# A nanobody interface on a cyanobacterial Crp/Fnr family protein

The target is a putative Crp/Fnr family transcriptional regulator from Cyanophyceae, possibly a single domain of it: MADRKMLEPVRTIELFQKAPSPMTFYAGQIIFREGDLGDVMYGIIEGEVQMWVNGKVIETLYSGDVFGTGALIHSDFQRTSTAIAVTDTQLGFLDRQRFLYAVHQTPMFSLQIMKSYSDRFRRLKSQASLNN

The starting binder is a nanobody (VHH): QVQLQESGGGLVQAGGSLRLSCAASGRTGSITIMGWYRQAPGKERELVATINSDGIISYADSVRGRFTIARDNAKNTVYLQMNSLNPEDTAVYYCNALSRLSGYEPPDHYWGQGTQVTVSS

Computed backbone of the complex, before any changes:
């Protein structure tokens, strides 16, 4: 039964984050900027986030989506996009230690993360096809 | 809440060495990542080297093997040893620090004023 519907990765983030409550960003607030160093990844509990590169919106992300994982994966710790709250938004978050702990305790979390990014990649490929 | 001060820049001939230092002061206990960027005239600022509090290090490909980053956590100071310098390393070098005061807030980013490194042929 649960095999057809994988839990959203944000639910695992909430379970393993150190902070007792989520971060809140109000509509229009910048979460992080392209070129910044980053030390956490985020999951959207409620709200919408736009990812911007060079002044252009590349993606809109919704409740259940994750972002900012690249800063944990790549050793340069860099943000490659600007993340902006479109609506009032609540975020869960993990640093690298907690991310690895979540994967160790709940290996399904790695599939949840991979699915989230695979879905985004499929959307971007579809968009690139239409722009031609 | 955090101030960064670079030192150690200057003029050096190709093949030479310099050691940059960046001392952090203020509320330094929450610094999680420190790094060095550089900006040459007419070019974009680029990441040179980073080190986090766990000692994970990254280098730009153009400096790998020639530059070494080290962090003294007790002094909140990061160093960049630059060996085998060439004229393409000429730039203003900036120290950067990422500071997270609590798990509830986004991190703060701090920049030094920069120190000039000039490599003559």
């Amino acid at each position: 039964m649960a095999d057809r519907k994988m839990l959203e990765p944000v639910r695992t983030i909430e379970l393993f984050q150190k902070a007792p409550s989520p971060m809140t960003f109000y509509a229009g607030q910048i979460i992080f900027r392209e070129g910044d160093l980053g030390d956490v990844m985020y999951g959207i509990i409620e709200g919408e986030v736009q990812m911007w590169v060079n002044g252009k919106v590349i993606e809109t992300l919704y409740s259940g989506d994750v972002f900012g994982t690249g800063a944990l994966i790549h050793s340069d710790f860099q943000r490659t996009s600007t993340a902006i709250a479109v609506t009032d938004t609540q975020l869960g978050f993990l640093d690298r230690q907690r991310f690895l702990y979540a994967v160790h305790q709940t290996p399904m979390f790695s599939l949840q993360i991979m699915k989230s990014y695979s879905d985004r990649f499929r959307r971007l490929k579809s968009q690139a096809s239409l722009n031609n | 809440q955090v101030q960064l001060q670079e030192s150690g820049g200057g003029l050096v001939q190709a093949g030479g060495s310099l050691r940059l230092s960046c001392a952090a002061s203020g509320r330094t206990g929450s610094i999680t990542i420190m790094g060095w960027y550089r900006q040459a005239p007419g070019k974009e600022r680029e990441l040179v080297a980073t080190i986090n509090s766990d000692g994970i290090i990254s280098y730009a490909d153009s400096v790998r093997g020639r530059f070494t980053i080290a962090r003294d956590n007790a002094k909140n100071t990061v160093y960049l040893q630059m060996n085998s310098l060439n004229p393409e390393d000429t730039a203003v070098y900036y120290c950067n620090a990422l500071s997270r005061l609590s798990g509830y807030e986004p991190p703060d980013h701090y920049w030094g004023q920069g120190t000039q490194v000039t490599v003559s042929s």

The site consists mostly of loops. The nanobody's CDR2 gathers around target Phe77, CDR1 and CDR3 meet the target loop from Asp36 to Asp39, and CDR3 extends toward target Ala19, Pro20 and Phe25. Residues belong to the nanobody unless labelled as the target's, and numbering runs sequentially along each chain rather than by an antibody scheme.

All structures and binding outcomes here are computational predictions, not measurements. Each round is compared with the parent, the best design up to that point.

## CDR2 and CDR3

In round 1, T50D + G103M scores far below the parent. Thr50 in CDR2 packs against target Phe77, while Gly103 in CDR3 only grazes target Ala19 and Phe93. The variant cannot be placed reliably on the target. A carboxylate beside an aromatic ring may be costly, since it must shed water without gaining a partner, but the methionine could also be responsible.

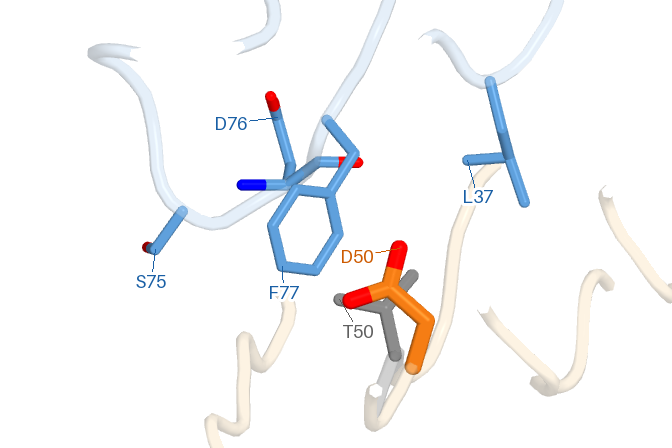
T50D near target Leu37, Ser75, Asp76 and Phe77, with the variant laid onto the parent's pose (old side chain gray, new orange, target blue). In every panel, a dashed line is a polar contact in that particular model; the text goes by what most predictions agree on, which may be fewer bonds.

Round 2 tests Y104F, which scores level with the parent and is not kept. Tyr104 in CDR3 rests on target Ala19 and Pro20, and phenylalanine retains the proline contact. The hydroxyl therefore seems to contribute little.

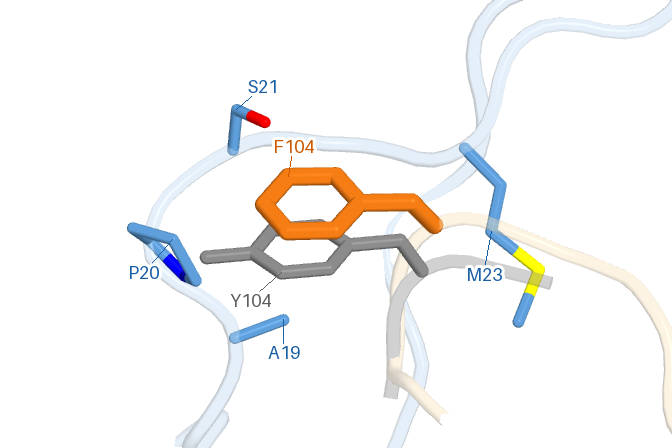
Y104F beside target Ala19, Pro20, Ser21 and Met23.

N52D + E105L, in round 3, scores below the parent. Asn52 in CDR2 lies against target Phe77, whereas Glu105 in CDR3 scarcely reaches target Met23. No dependable binding mode emerges. Aspartate has nearly the shape of asparagine, so any harm at position 52 probably comes from placing charge by the ring.

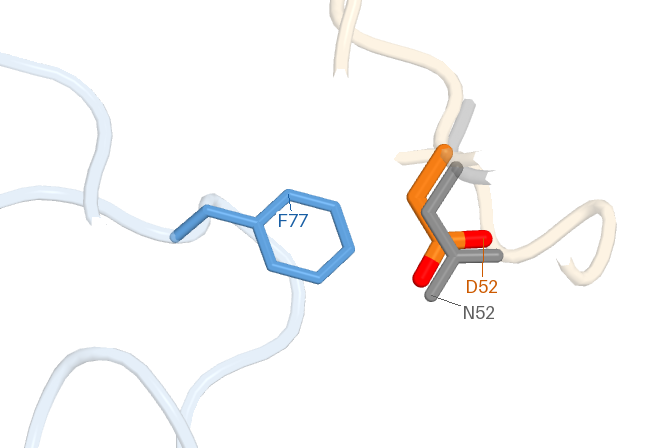
N52D next to target Phe77.

Round 4 brings L98D + E105Q and scores far below the parent. Leu98 in CDR3 covers target Leu37, Gly38 and Asp39, while position 105 is peripheral. The variant's placement is uncertain, but an aspartate at 98 would exchange nonpolar packing for likely repulsion from target Asp39.

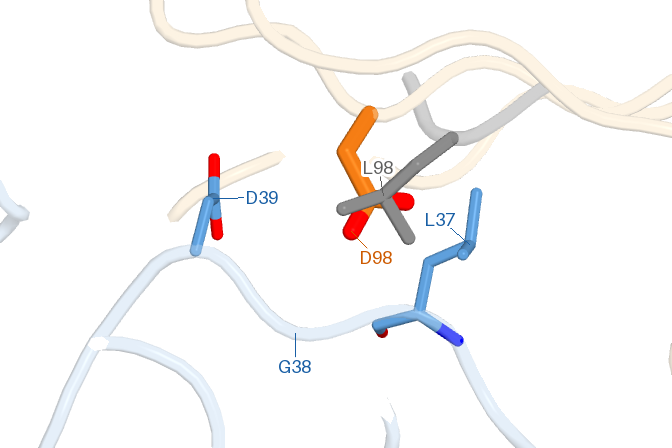
L98D facing target Leu37, Gly38 and Asp39.

## Around target Asp39 and Phe25

The round 5 variant, T32N + N96L + R100I, scores far below the parent. Thr32 in CDR1 hydrogen-bonds to target Asp39, and Arg100 in CDR3 forms a salt bridge with it while packing on target Val40. Asn96, also in CDR3, brushes target Leu37. Isoleucine cannot supply the salt bridge, which may explain why the complex becomes ill-defined, although no substitution is tested alone.

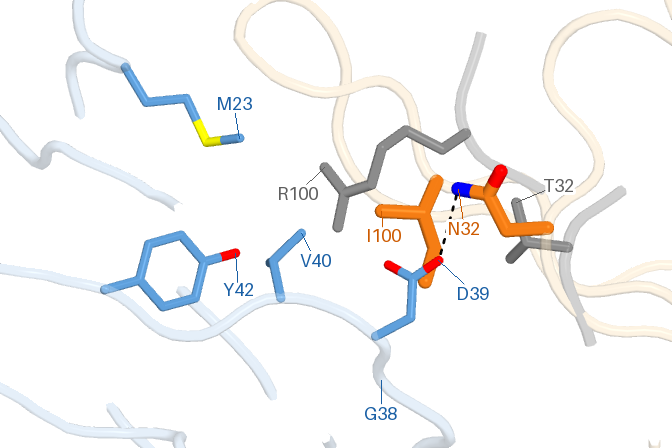
R100I and T32N with target Met23, Gly38, Asp39, Val40 and Tyr42.

In round 6, L98I + G103E scores below the parent, and the modelled arrangement is unreliable. Isoleucine preserves hydrophobicity but branches closer to the backbone, which may fit poorly against target Leu37 to Asp39. Alternatively, the new charge near target Ala19 and Phe93 may be at fault.

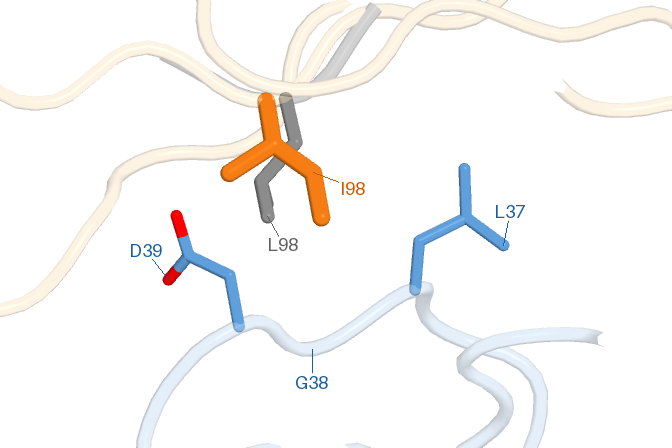
L98I against target Leu37, Gly38 and Asp39.

P106S scores about even with the parent in round 7 and is set aside. Pro106 in CDR3 packs on target Phe25, whereas serine only skims that ring and target Met23. This packing appears dispensable in the current parent.

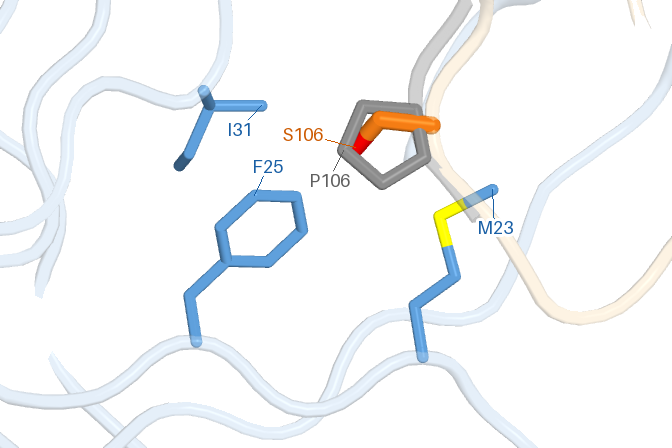
P106S near target Met23, Phe25 and Ile31.

Round 8 combines S58N + L98S + R100K and scores below the parent. Ser58 in CDR2 sits against target Ser75 and Asp76, and the other two positions adjoin target Asp39. The variant has no well-defined pose. Lysine keeps the positive charge but lacks arginine's broad hydrogen-bonding group, one possible cause alongside the polar serine at 98 and the larger residue at 58.

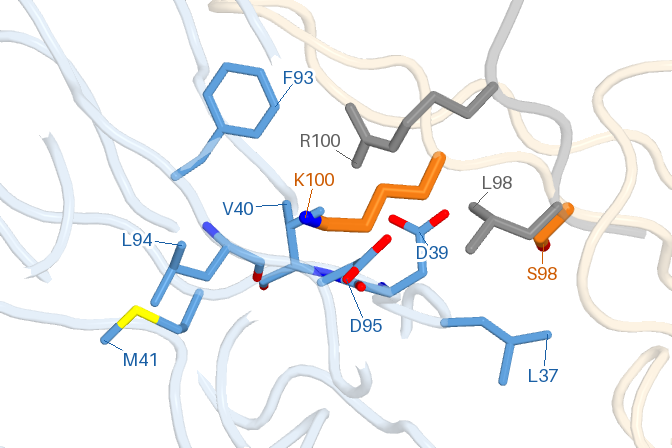
R100K and L98S, laid onto the parent's pose, with target Leu37, Asp39, Val40, Met41, Phe93, Leu94 and Asp95.

## Along the CDR3 loop

In round 9, G103P + H109Q scores above the parent and replaces it. Gln109 keeps the histidine's packing on target Asp36 and Leu37 and adds a hydrogen bond to the backbone of the latter. Pro103 makes only glancing contact with target Lys18 and Phe93, but may stiffen the loop. Either could account for the gain.

Neighbours adjust as well. Asn96 settles on target Leu37, Tyr104 reaches target Lys18 and Pro106 meets target Phe93, while Arg100 leaves target Val40.

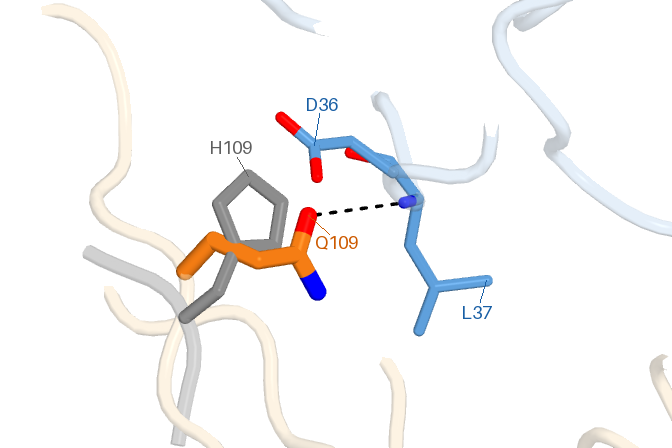
H109Q beside target Asp36 and Leu37.

Y104R + P106D, in round 10, scores below the new parent. Arg104 gives up packing on target Lys18 and Pro20, keeps target Ala19, reaches target Phe93, and hydrogen-bonds to target Ser21 and the backbone of target Pro22. Asp106 lies on target Phe25, where the proline packs on target Met23 and Phe93. Despite some added packing elsewhere, Asn96 and Gln109 lose their packing on target Leu37, and Pro107 leaves target Val40. The new hydrogen bonds apparently do not repay these losses.

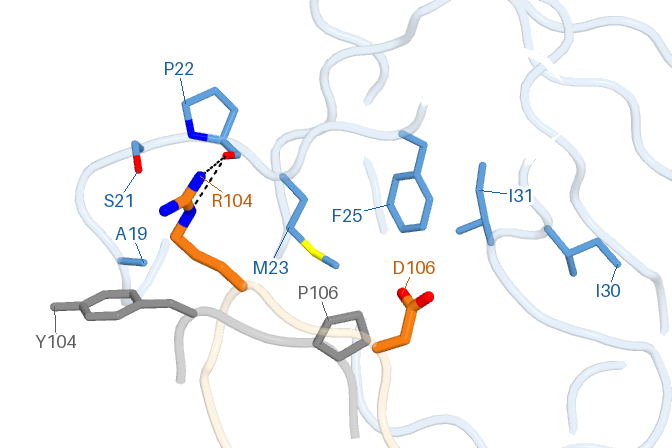
Y104R and P106D with target Ala19, Ser21, Pro22, Met23, Phe25, Ile30 and Ile31, the old binder laid onto the new pose.

Round 11 pairs N52D + Y104F and scores far below the parent, with no trustworthy placement. Tyr104 now spans target Lys18 to Pro20, so its hydroxyl could matter more than before. Still, Y104F alone is neutral in round 2, and both variants carrying Asp52 fare poorly, which points toward the charge beside target Phe77.

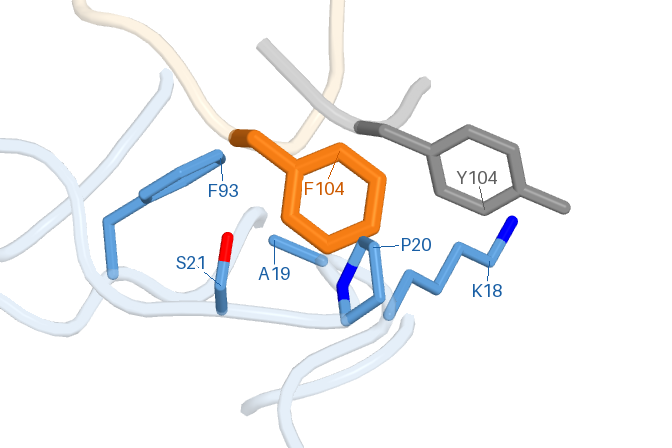
Y104F near target Lys18, Ala19, Pro20, Ser21 and Phe93, with the variant laid onto the parent's pose.

With N96Y + L98Y, round 12 scores below the parent. Both original side chains pack on target Leu37, and two bulky rings may crowd that spot. The variant's contacts are too uncertain to confirm this.

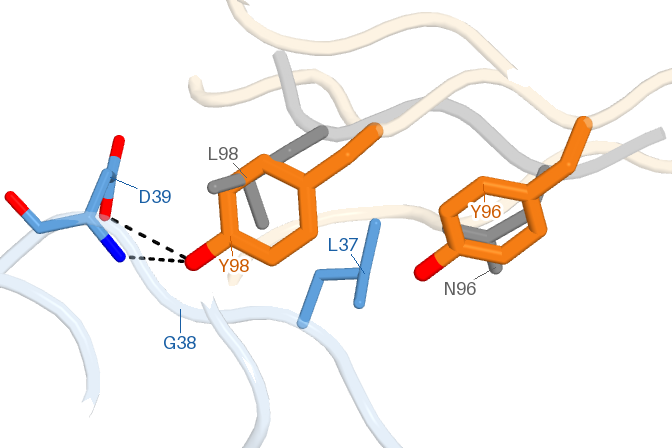
L98Y and N96Y by target Leu37, Gly38 and Asp39.

L98N + P106G scores far below the parent in round 13, and its position on the target is unresolved. Asparagine puts a polar amide against target Leu37 to Asp39. Glycine removes the ring that packs on target Met23 and Phe93, and may also loosen CDR3.

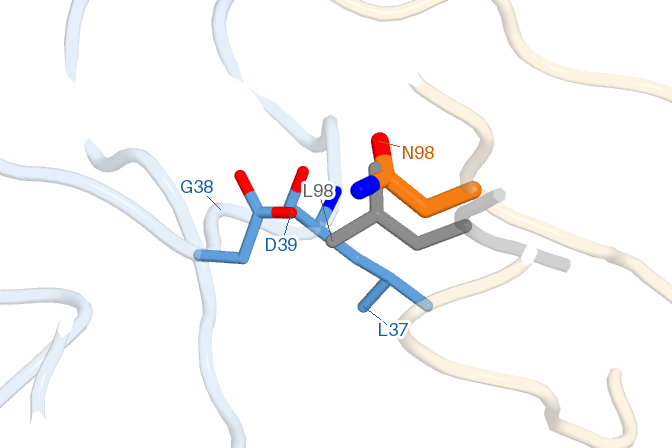
L98N opposite target Leu37, Gly38 and Asp39.

## CDR1 and its partners across the site

Round 14 makes the single substitution M34V, which scores above the parent and is carried forward. Met34 in CDR1 has no consistent target contact, and valine only just touches target Leu37. Framework residue Leu47 gains packing on that leucine as Asn96 loses it. The contacts do not clearly explain the gain, which may come indirectly from the shape of CDR1.

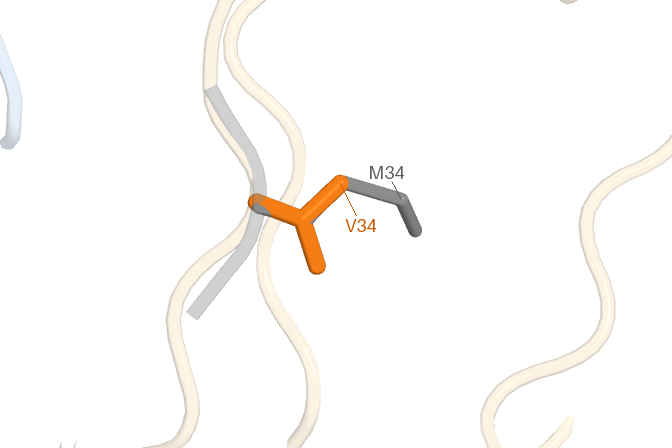
M34V, with no target residue close enough to be drawn.

In round 15, T32S + S58R scores below the parent. Ser32 preserves the hydrogen bond to target Asp39. Arg58 hydrogen-bonds to target Ser75 but loses the serine's packing on target Ser75 and Asp76. Position 58 may suit a small residue, though the missing methyl group at 32 could also count.

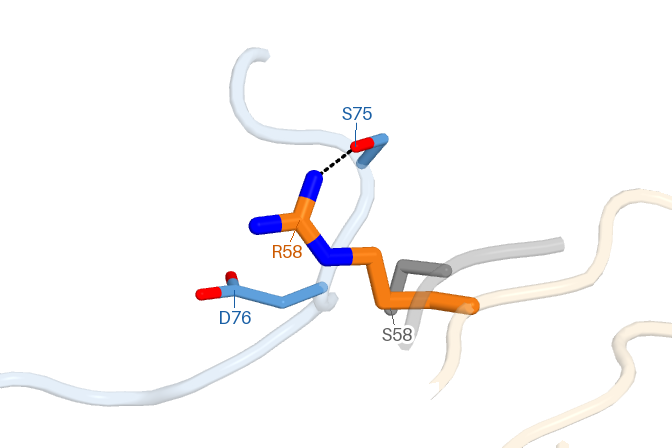
S58R beside target Ser75 and Asp76.

S58G + L98A scores above the parent in round 16 and takes its place. Both positions retreat from the surface, with Gly58 merely grazing target Ser75 and Ala98 target Leu37. Thr32 and Ile33 gain packing on target Asp39, and Leu47 shifts from target Leu37 to target Asp76. Framework Tyr37 loses a hydrogen bond to the backbone of target Gly35, and Arg100 loses a salt bridge to target Asp95.

Smaller side chains may let the surrounding surfaces seat better. Leucine is evidently not essential at 98, so the earlier results there may reflect unsuitable polarity or shape, or the accompanying substitutions.

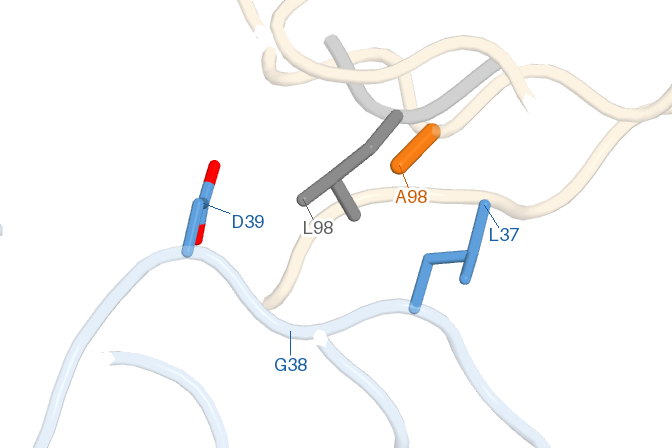
L98A near target Leu37, Gly38 and Asp39.

Round 17 introduces T32R + E105R + P107L, which scores above the parent and is retained. Arg105, replacing a glutamate that hardly touches the target, packs on target Phe25 and hydrogen-bonds to the backbone of target Thr24. Leu107 extends the proline's contact with target Asp39 to target Gly38. Arg32, however, loses the threonine's hydrogen bond and only brushes target Asp39, and Ile33 leaves that aspartate.

Meanwhile Tyr37 regains its hydrogen bond, and Leu47 and Thr50 pack on target Leu37. The broader CDR3 contact plausibly outweighs the CDR1 losses, but the individual contributions cannot be separated.

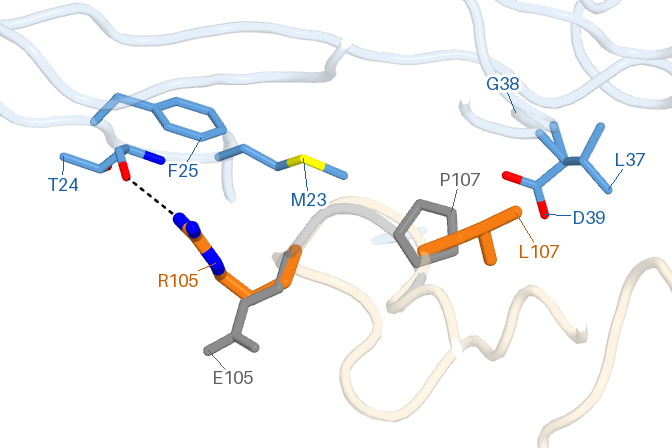
P107L and E105R with target Met23, Thr24, Phe25, Leu37, Gly38 and Asp39.

## The assembled interface

The best design is the round 17 variant, which scores far above the starting nanobody and has a confidently predicted interface. It carries T32R + M34V + S58G + L98A + G103P + E105R + P107L + H109Q.

Its sequence is: QVQLQESGGGLVQAGGSLRLSCAASGRTGSIRIVGWYRQAPGKERELVATINSDGIIGYADSVRGRFTIARDNAKNTVYLQMNSLNPEDTAVYYCNAASRLSPYRPLDQYWGQGTQVTVSS

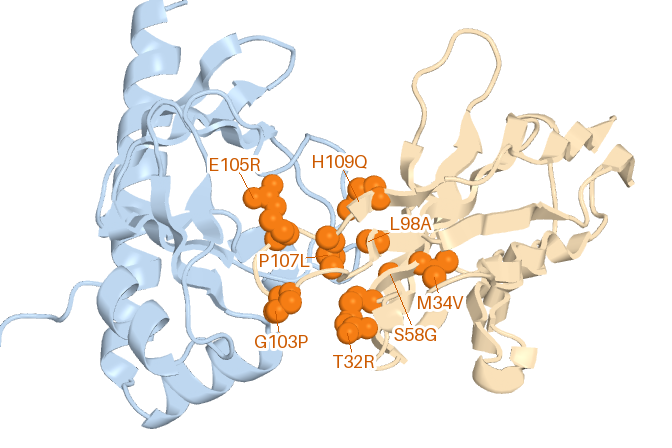
The final complex, with the target pale blue, the binder pale orange and side chains that differ from the start as orange spheres.

The predictions favor uncharged packing around two target residues: Phe77, enclosed by the nanobody's Ile33, Thr50, Asn52 and Ile56, and Leu37, covered by its Ile33, Tyr37, Leu47 and Thr50. They also favor keeping Arg100 paired with target Asp39, with nonpolar Leu107 alongside. An aromatic ring at 104 suits target Ala19 to Ser21, while Arg105 and Pro106 cover target Phe25. Polar groups on Tyr37, Thr50, Arg105 and Gln109 engage the target backbone at Gly35, Ser75, Thr24 and Leu37, respectively.

Away from these contacts, the predictions favor valine at 34, small residues at 58 and 98, and proline at 103 together with Gln109. They argue against aspartate at 50 or 52, polar or aromatic residues at 98, and replacing Arg100, although each of these cautions rests on combined substitutions.